Designing a minibinder against Fur from Thermodesulfobium

A tyrosine on one of the target's helices stands out in this binding site, with leucines and charged side chains nearby. The target is the ferric uptake regulator (Fur) of Thermodesulfobium, and the binder is a helical protein of 73 residues. All structures and binding effects here are model predictions, and experiments might show otherwise.

Target sequence: MRMTPQRKLIIDILKSTKSHPDALWIYQNAIKKMPRMGLGTVYRTLDQLERDGEIKRIDFKGIAHYDANVNVHPHLLCSKCGKIVDISDSYDLDIKNFDLKGFKVESINLDIIGICPECQSRKGES

Starting binder: SLFDIYYHFFISIMDYFRRIGGENKELKEEMKEAAPEVKRIEKKSGDEKEREELIKKFDKLLDKVEEYIRSQQ

Predicted complex (target, then binder):
Amino acid sequence: MRMTPQRKLIIDILKSTKSHPDALWIYQNAIKKMPRMGLGTVYRTLDQLERDGEIKRIDFKGIAHYDANVNVHPHLLCSKCGKIVDISDSYDLDIKNFDLKGFKVESINLDIIGICPECQSRKGES
Amino acid sequence: SLFDIYYHFFISIMDYFRRIGGENKELKEEMKEAAPEVKRIEKKSGDEKEREELIKKFDKLLDKVEEYIRSQQ
Repeated sequence: MRMTPQRKLIIDILKSTKSHPDALWIYQNAIKKMPRMGLGTVYRTLDQLERDGEIKRIDFKGIAHYDANVNVHPHLLCSKCGKIVDISDSYDLDIKNFDLKGFKVESINLDIIGICPECQSRKGES
Repeated sequence: SLFDIYYHFFISIMDYFRRIGGENKELKEEMKEAAPEVKRIEKKSGDEKEREELIKKFDKLLDKVEEYIRSQQ
């Protein structure tokens, strides 16, 4: 896929953060640089970038989150607020003790779902 | 696919309205009415005319959402 100004801007926005933003956050930041950027263009561009392997998508609580780090790496996911946090940039998980049922392993993903410190401290919102 | 694109769009928009306090009730109701149509289209895989009409409907919703978001800047 050729590099358009829109694709470059969206990639640059994703590289500028580790917050695993959704498409609306990306859109709001994109229109600061390209005021005529359409919301539909952002969604379609993110879909193309993910299909091309240039970014990663993490679906959590019905929302798609995006990450410029395409290497497989572990995450903490908050079940209350939906935030996604990197544990590290990569991992080494030993699966030798698992019965893989004859599957050829292509990737391993680790997501730890819990409640973040901020959500733990907010009384009356549990 | 059509489901992936608009499903994530619908959920993200509803979450955005929740975060800012639900300031546009009329637009939120339009989004709520659209969700069953996404599921109906998903069940009728291969109906290109119905998919095309749904895309047009959601594109119009996108325009309204864009105007609202820009008015909050």

The starting binder is the first baseline, and each design is made from the current baseline and compared with it. Residues belong to the binder unless marked as the target's.

Design 1. What does R19->Y + E66->D + Q73->M do?
Result: It is a poorer predicted binder. In the baseline, E66 on helix 3 rests against target Y27, G38 and L39 and hydrogen-bonds to the backbone of the last. A shorter aspartate may not reach, but the variant has no reliable pose to check. R19 and Q73 have no lasting contacts to lose.

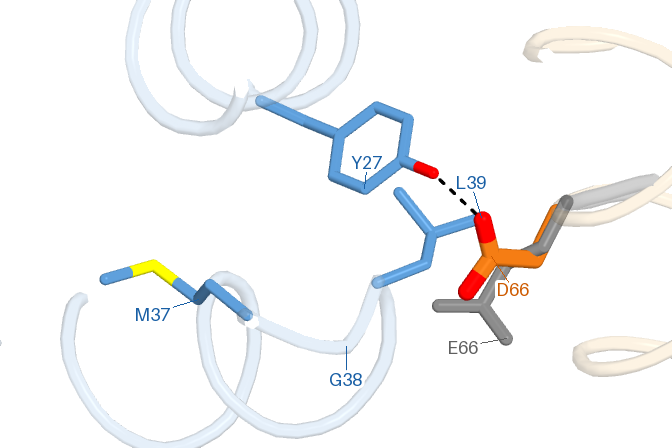
E66->D near target Y27, G38 and L39, with the old side chain gray, the new one orange and target residues blue. Only one of the repeated predictions is pictured each time, with dashes for its possible hydrogen bonds; only those that persist from model to model count as bonds in the text.

Design 2. How does D15->E + V65->N + E66->A fare?
Result: It is predicted to bind far worse, and its placement is uncertain. Baseline D15 touches target I63, while V65 and E66 meet target L39. Polar asparagine may be a poor partner for that leucine, though any of the swaps could contribute.

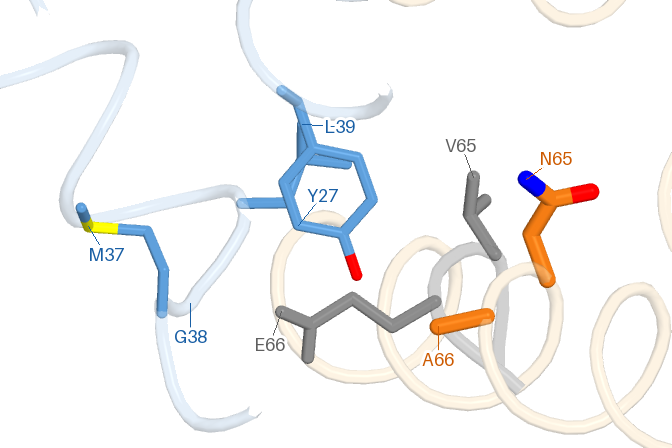
E66->A and V65->N, overlaid on the earlier pose, near target Y27 and L39.

Design 3. What happens with F9->S + E66->K?
Result: The pair is predicted to be strongly deleterious. F9 on helix 1 lies against target L39 and Y43, and serine offers little of that nonpolar surface. Lysine reverses the charge at 66. With no dependable pose, both explanations remain inferences.

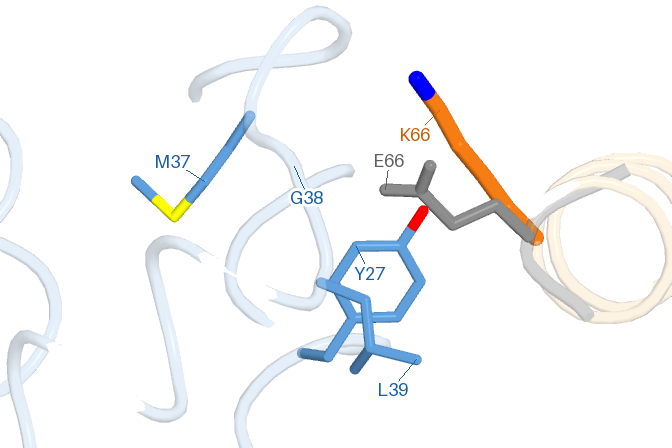
E66->K near target Y27, M37 and L39.

Design 4. And D4->R + F9->M + E66->A?
Result: This is a better predicted binder and becomes the baseline. D4 has no steady partner, whereas R4 forms a salt bridge with target D59, despite lying near positive target R57. M9 keeps target Y43 but leaves target L39, and A66 only grazes target Y27 and L39.

Elsewhere, S12 gains a hydrogen bond to target Y43 and Q73 reaches target I31, while H8, I11 and L62 each lose a contact. The binder seems to settle differently, in a way that makes E66's hydrogen bond dispensable.

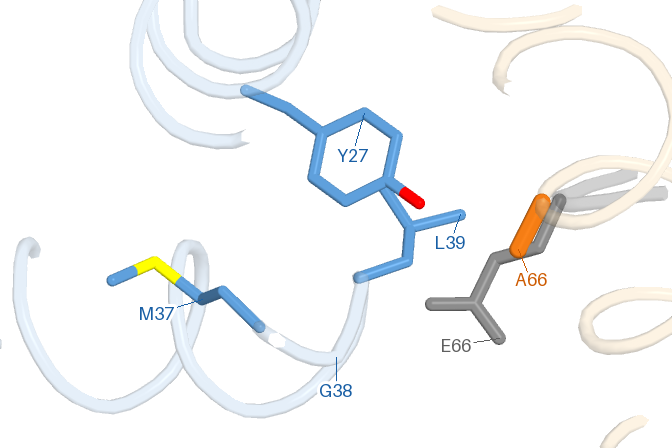
E66->A beside target Y27, G38 and L39.

Design 5. What comes of M9->L + S12->D + R70->Y?
Result: The combination is predicted to be neutral, so the baseline stays. L9 touches both target L39 and Y43, and D12 keeps serine's hydrogen bond to that tyrosine while also pressing against it. Y70, however, loses arginine's hydrogen bonds to the backbone of target P35 and M37. Gains and losses may cancel.

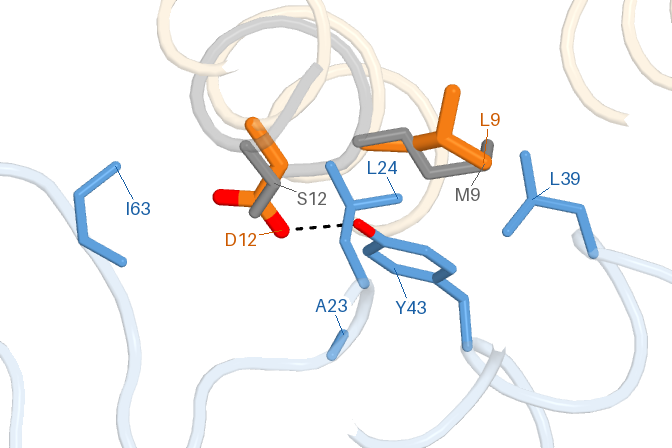
S12->D and M9->L near target L24, L39 and Y43.

Design 6. What is the effect of M31->F + D59->Q?
Result: The design is predicted to bind worse. Position 31 on helix 2 and position 59 on helix 3 have no regular contact with the target before or after, so the interface does not explain this.

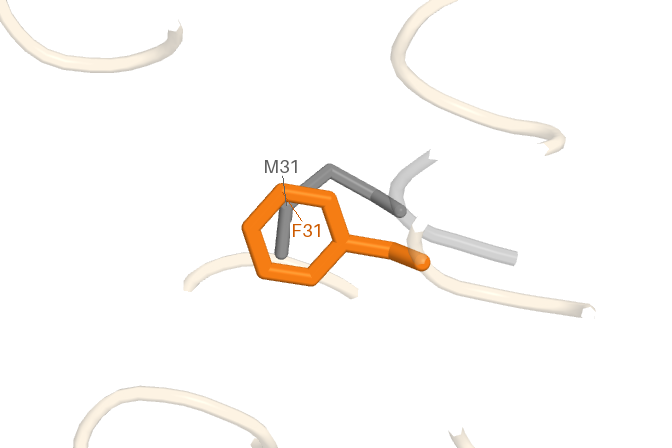
M31->F, with no target residue close enough to draw.

Design 7. How about I11->L + I13->F + A66->K?
Result: It is a much poorer predicted binder, with no trustworthy pose. Baseline I13 sits against target L24, I11 brushes target G62 and I63, and A66 skims target Y27 and L39. Larger side chains at 13 and 66 may crowd the fit.

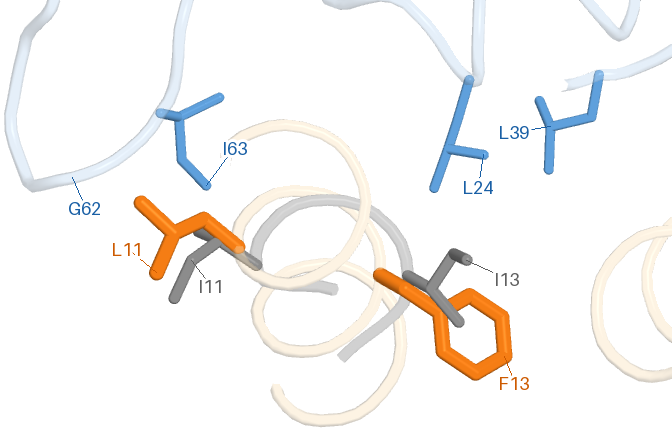
I13->F and I11->L near target L24, G62 and I63.

Design 8. What does D15->V + K39->N change?
Result: These swaps are predicted to be deleterious. Valine keeps the contact with target I63 and removes a negative charge near target D22, which looks helpful on paper. Position 39 stays off the interface. S12 loses its hydrogen bond to target Y43, however, and that may outweigh the relief.

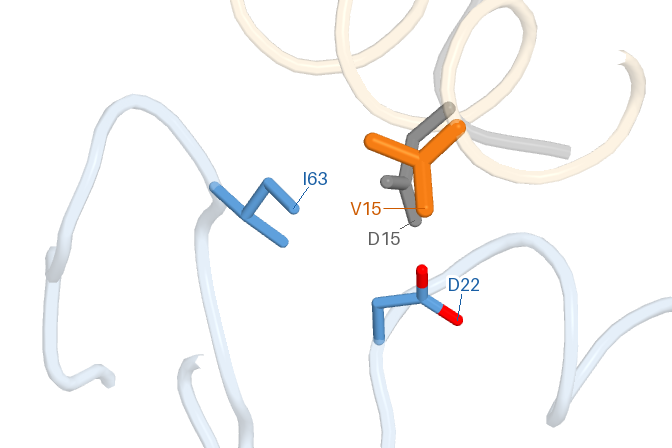
D15->V beside target D22 and I63.

Design 9. Where does S12->V + I69->A lead?
Result: It is predicted to bind much worse and cannot be placed reliably. Valine lacks the hydroxyl with which S12 bonds to target Y43, and alanine removes most of the side chain that I69 lays on target Y27 and Q28. Either loss could matter.

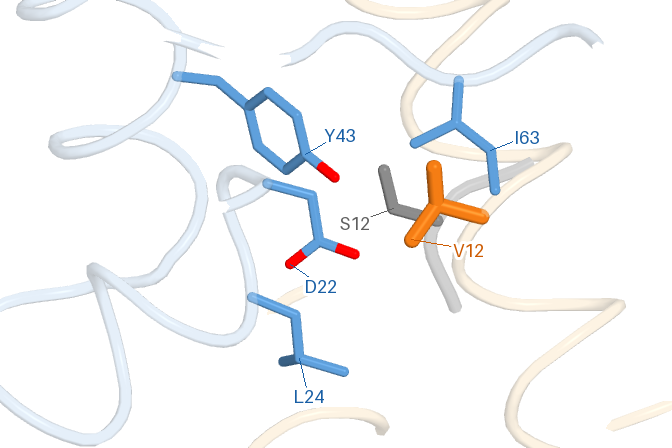
S12->V near target L24 and Y43.

Design 10. What about S12->D + Y16->F + D59->Q?
Result: The design is predicted to bind better and is the new baseline. D12 hydrogen-bonds to target Y43 and leans on it, giving up serine's contact with target L24. A carboxylate is a good acceptor for a tyrosine hydroxyl. F16 stays on target L24, a nonpolar partner that needs no hydroxyl, and Q59 remains clear of the target.

S12->D also appears in neutral design 5, and D59->Q in poorer design 6, so the credit belongs to the combination.

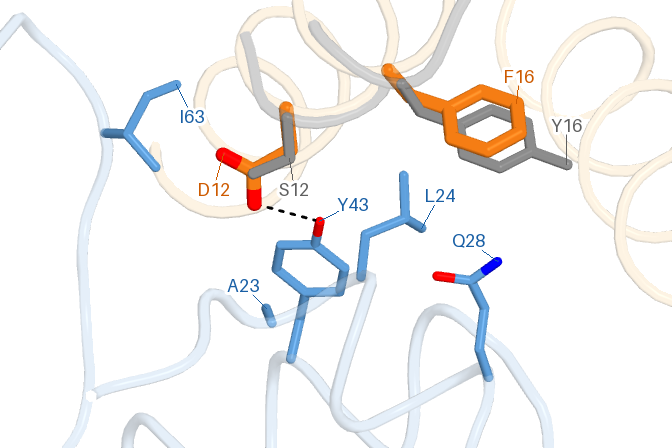
S12->D and Y16->F near target L24, Q28 and Y43.

Design 11. How does I5->Y + H8->E + D12->M perform?
Result: It is predicted to be highly deleterious. Y5 moves from target R44 to target Y43 and bonds to the backbone of target G40. E8 trades packing on target Y43 and A64 for a hydrogen bond to that tyrosine and a salt bridge with target R57.

M12, though, loses the bond to target Y43 and lies on target D22, A23 and L24. R4 also loses the salt bridge it makes with target D47 in this baseline. The new polar contacts apparently do not compensate.

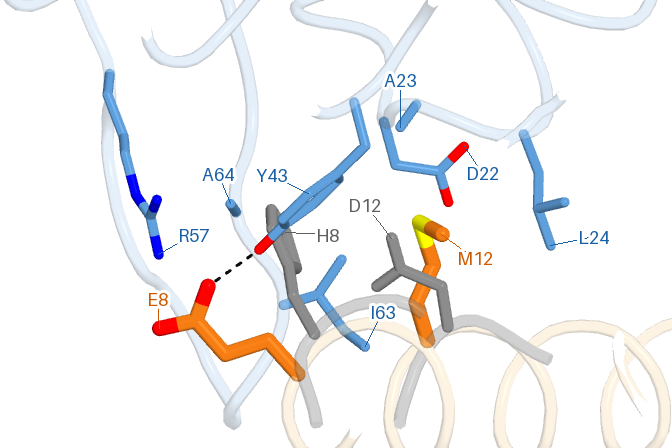
D12->M and H8->E among target L24, Y43 and R57.

Design 12. What follows from D12->N + D15->S?
Result: This is a far poorer predicted binder, with an unresolved pose. Asparagine has aspartate's shape but no charge, and may hold target Y43 less firmly. Serine removes the charge near target D22 but may also weaken the contact with target I63.

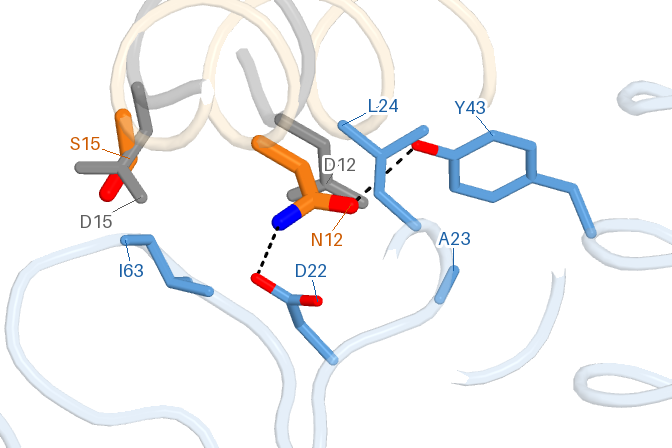
D12->N and D15->S near target D22, Y43 and I63.

Design 13. And D12->R + I69->M?
Result: The pair is predicted to bind far worse, and no clear pose emerges. Long, positive arginine is an unlikely substitute for D12 as an acceptor at target Y43. Flexible methionine may also fit target Y27 and Q28 less snugly than I69.

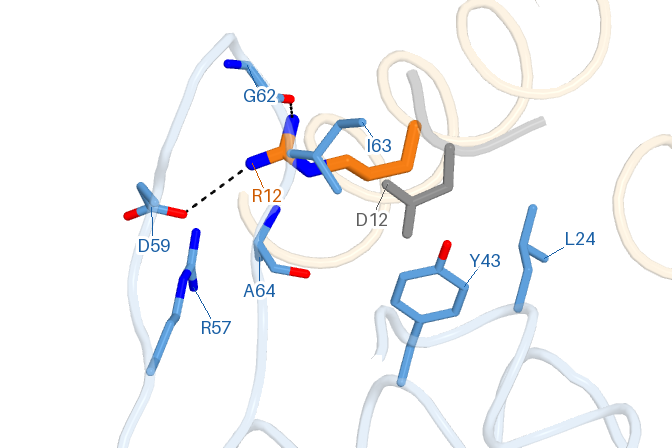
D12->R near target Y43, R57 and D59.

Design 14. What does R4->G + M9->Q + D12->A do?
Result: The predicted effect is strongly deleterious, and the pose is uncertain. The swaps remove R4's bridge to target D47, put a polar amide where M9 meets target G40 and Y43, and leave position 12 without a side-chain acceptor. Glycine may also loosen helix 1.

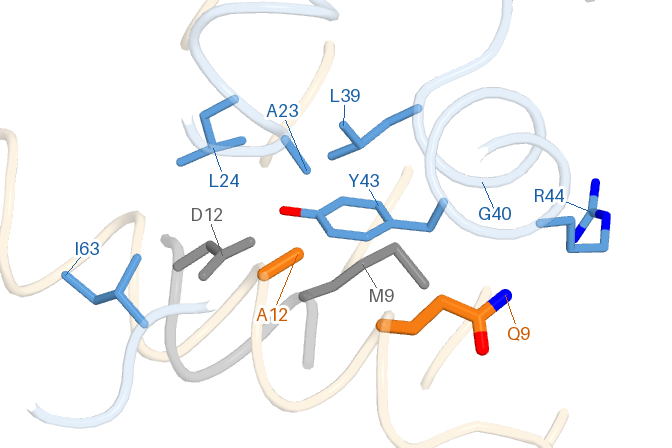
D12->A and M9->Q near target G40, Y43 and R44.

Design 15. How does I11->R + D12->Q + D15->A turn out?
Result: It is a much poorer predicted binder. R11 merely brushes target G62, and A15 keeps target I63. Q12 leaves target Y43 for target I63 and A64, bonding to the latter's backbone, while R4 loses its bridge to target D47. As in design 11, new contacts seem not to replace the old ones.

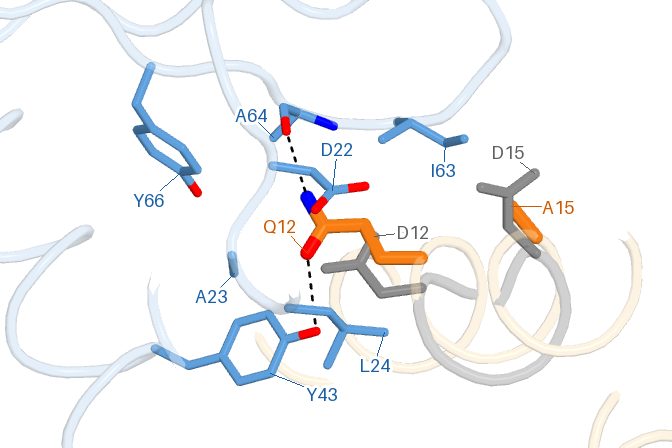
D12->Q and D15->A near target Y43, I63 and A64.

Design 16. What happens with I5->F + F16->I + A66->Y?
Result: It is predicted to bind far worse, with no dependable placement. Rings replace I5, which rests on target R44, and A66, which just reaches target Y27, so crowding is plausible. Isoleucine at 16 may also cover target L24 less well.

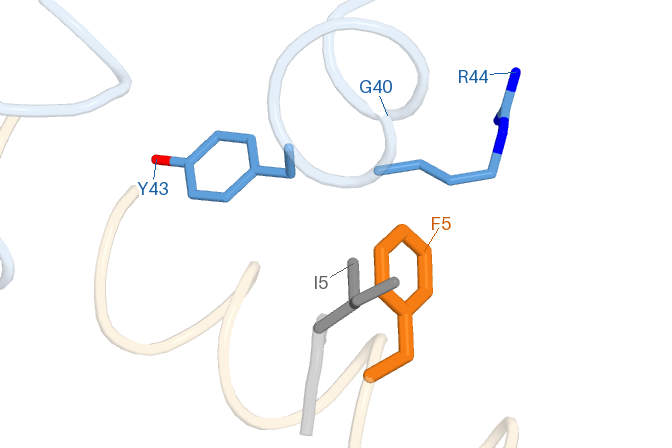
I5->F, overlaid on the earlier pose, near target G40, Y43 and R44.

Design 17. What is the effect of H8->V + F16->H?
Result: These swaps are predicted to be highly deleterious, although few contacts change. V8 keeps target Y43 but loses target A64, and H16 still touches target L24. A polar ring may suit that leucine poorly, but the contacts only partly explain so large a drop.

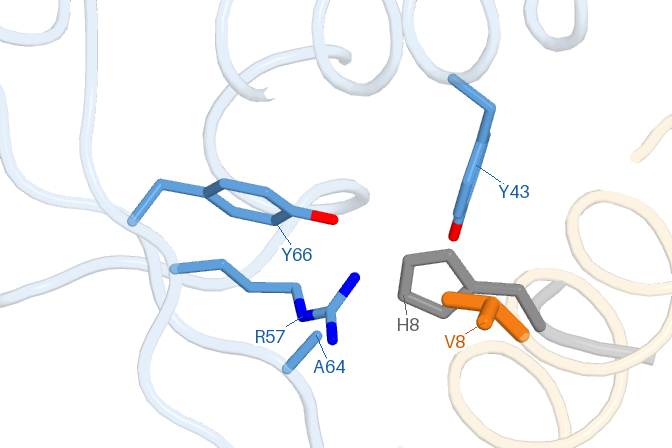
H8->V near target Y43, R57 and A64.

Design 18. How does I5->L + H8->T fare?
Result: It is a better predicted binder and is carried forward. L5 keeps target R44 and adds target Y43. T8, like V8, stays on the tyrosine and leaves target A64, but its hydroxyl also bonds to target R57. That may help, though neither swap is tested alone.

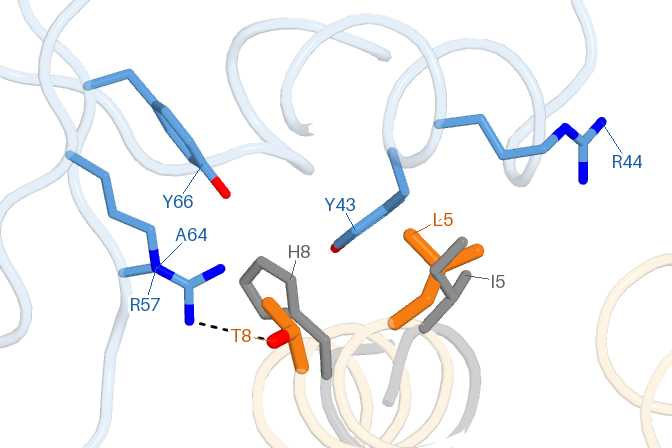
H8->T and I5->L near target Y43, R44 and R57.

Design 18 is the best overall and is predicted to bind far better than the start, with a confidently modelled interface. It carries D4->R + I5->L + H8->T + F9->M + S12->D + Y16->F + D59->Q + E66->A.

Final binder: SLFRLYYTMFIDIMDFFRRIGGENKELKEEMKEAAPEVKRIEKKSGDEKEREELIKKFQKLLDKVAEYIRSQQ

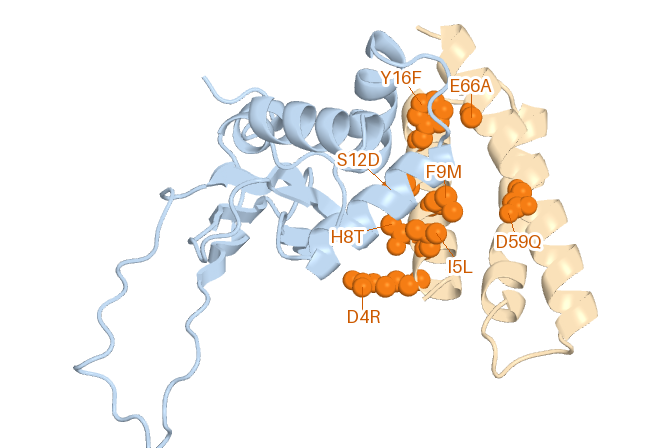
The final complex, with the target pale blue, the binder pale orange and side chains that differ from the start as orange spheres.

What does this target want from a binder?

The predictions favor surrounding target Y43 from helix 1, with nonpolar L5 and M9, a small hydroxyl-bearing T8 that also reaches target R57, and a short hydrogen-bonding residue at 12, preferably aspartate. They favor a nonpolar ring at 16 against target L24. At the binder's far end, I69 covers target Y27 and Q28, R70 bonds to that tyrosine, and Q73 meets target Q28 and I31. R4 and D15 are less certain: both end up near like charges, and R4 keeps no salt bridge, yet every design replacing them is a poorer predicted binder.

The predictions disfavor designs that break the bond between position 12 and target Y43, put rings at 5, place polar residues at 9, add bulk at 66 or replace I69. Because the swaps always come in groups, these preferences are inferred from combinations.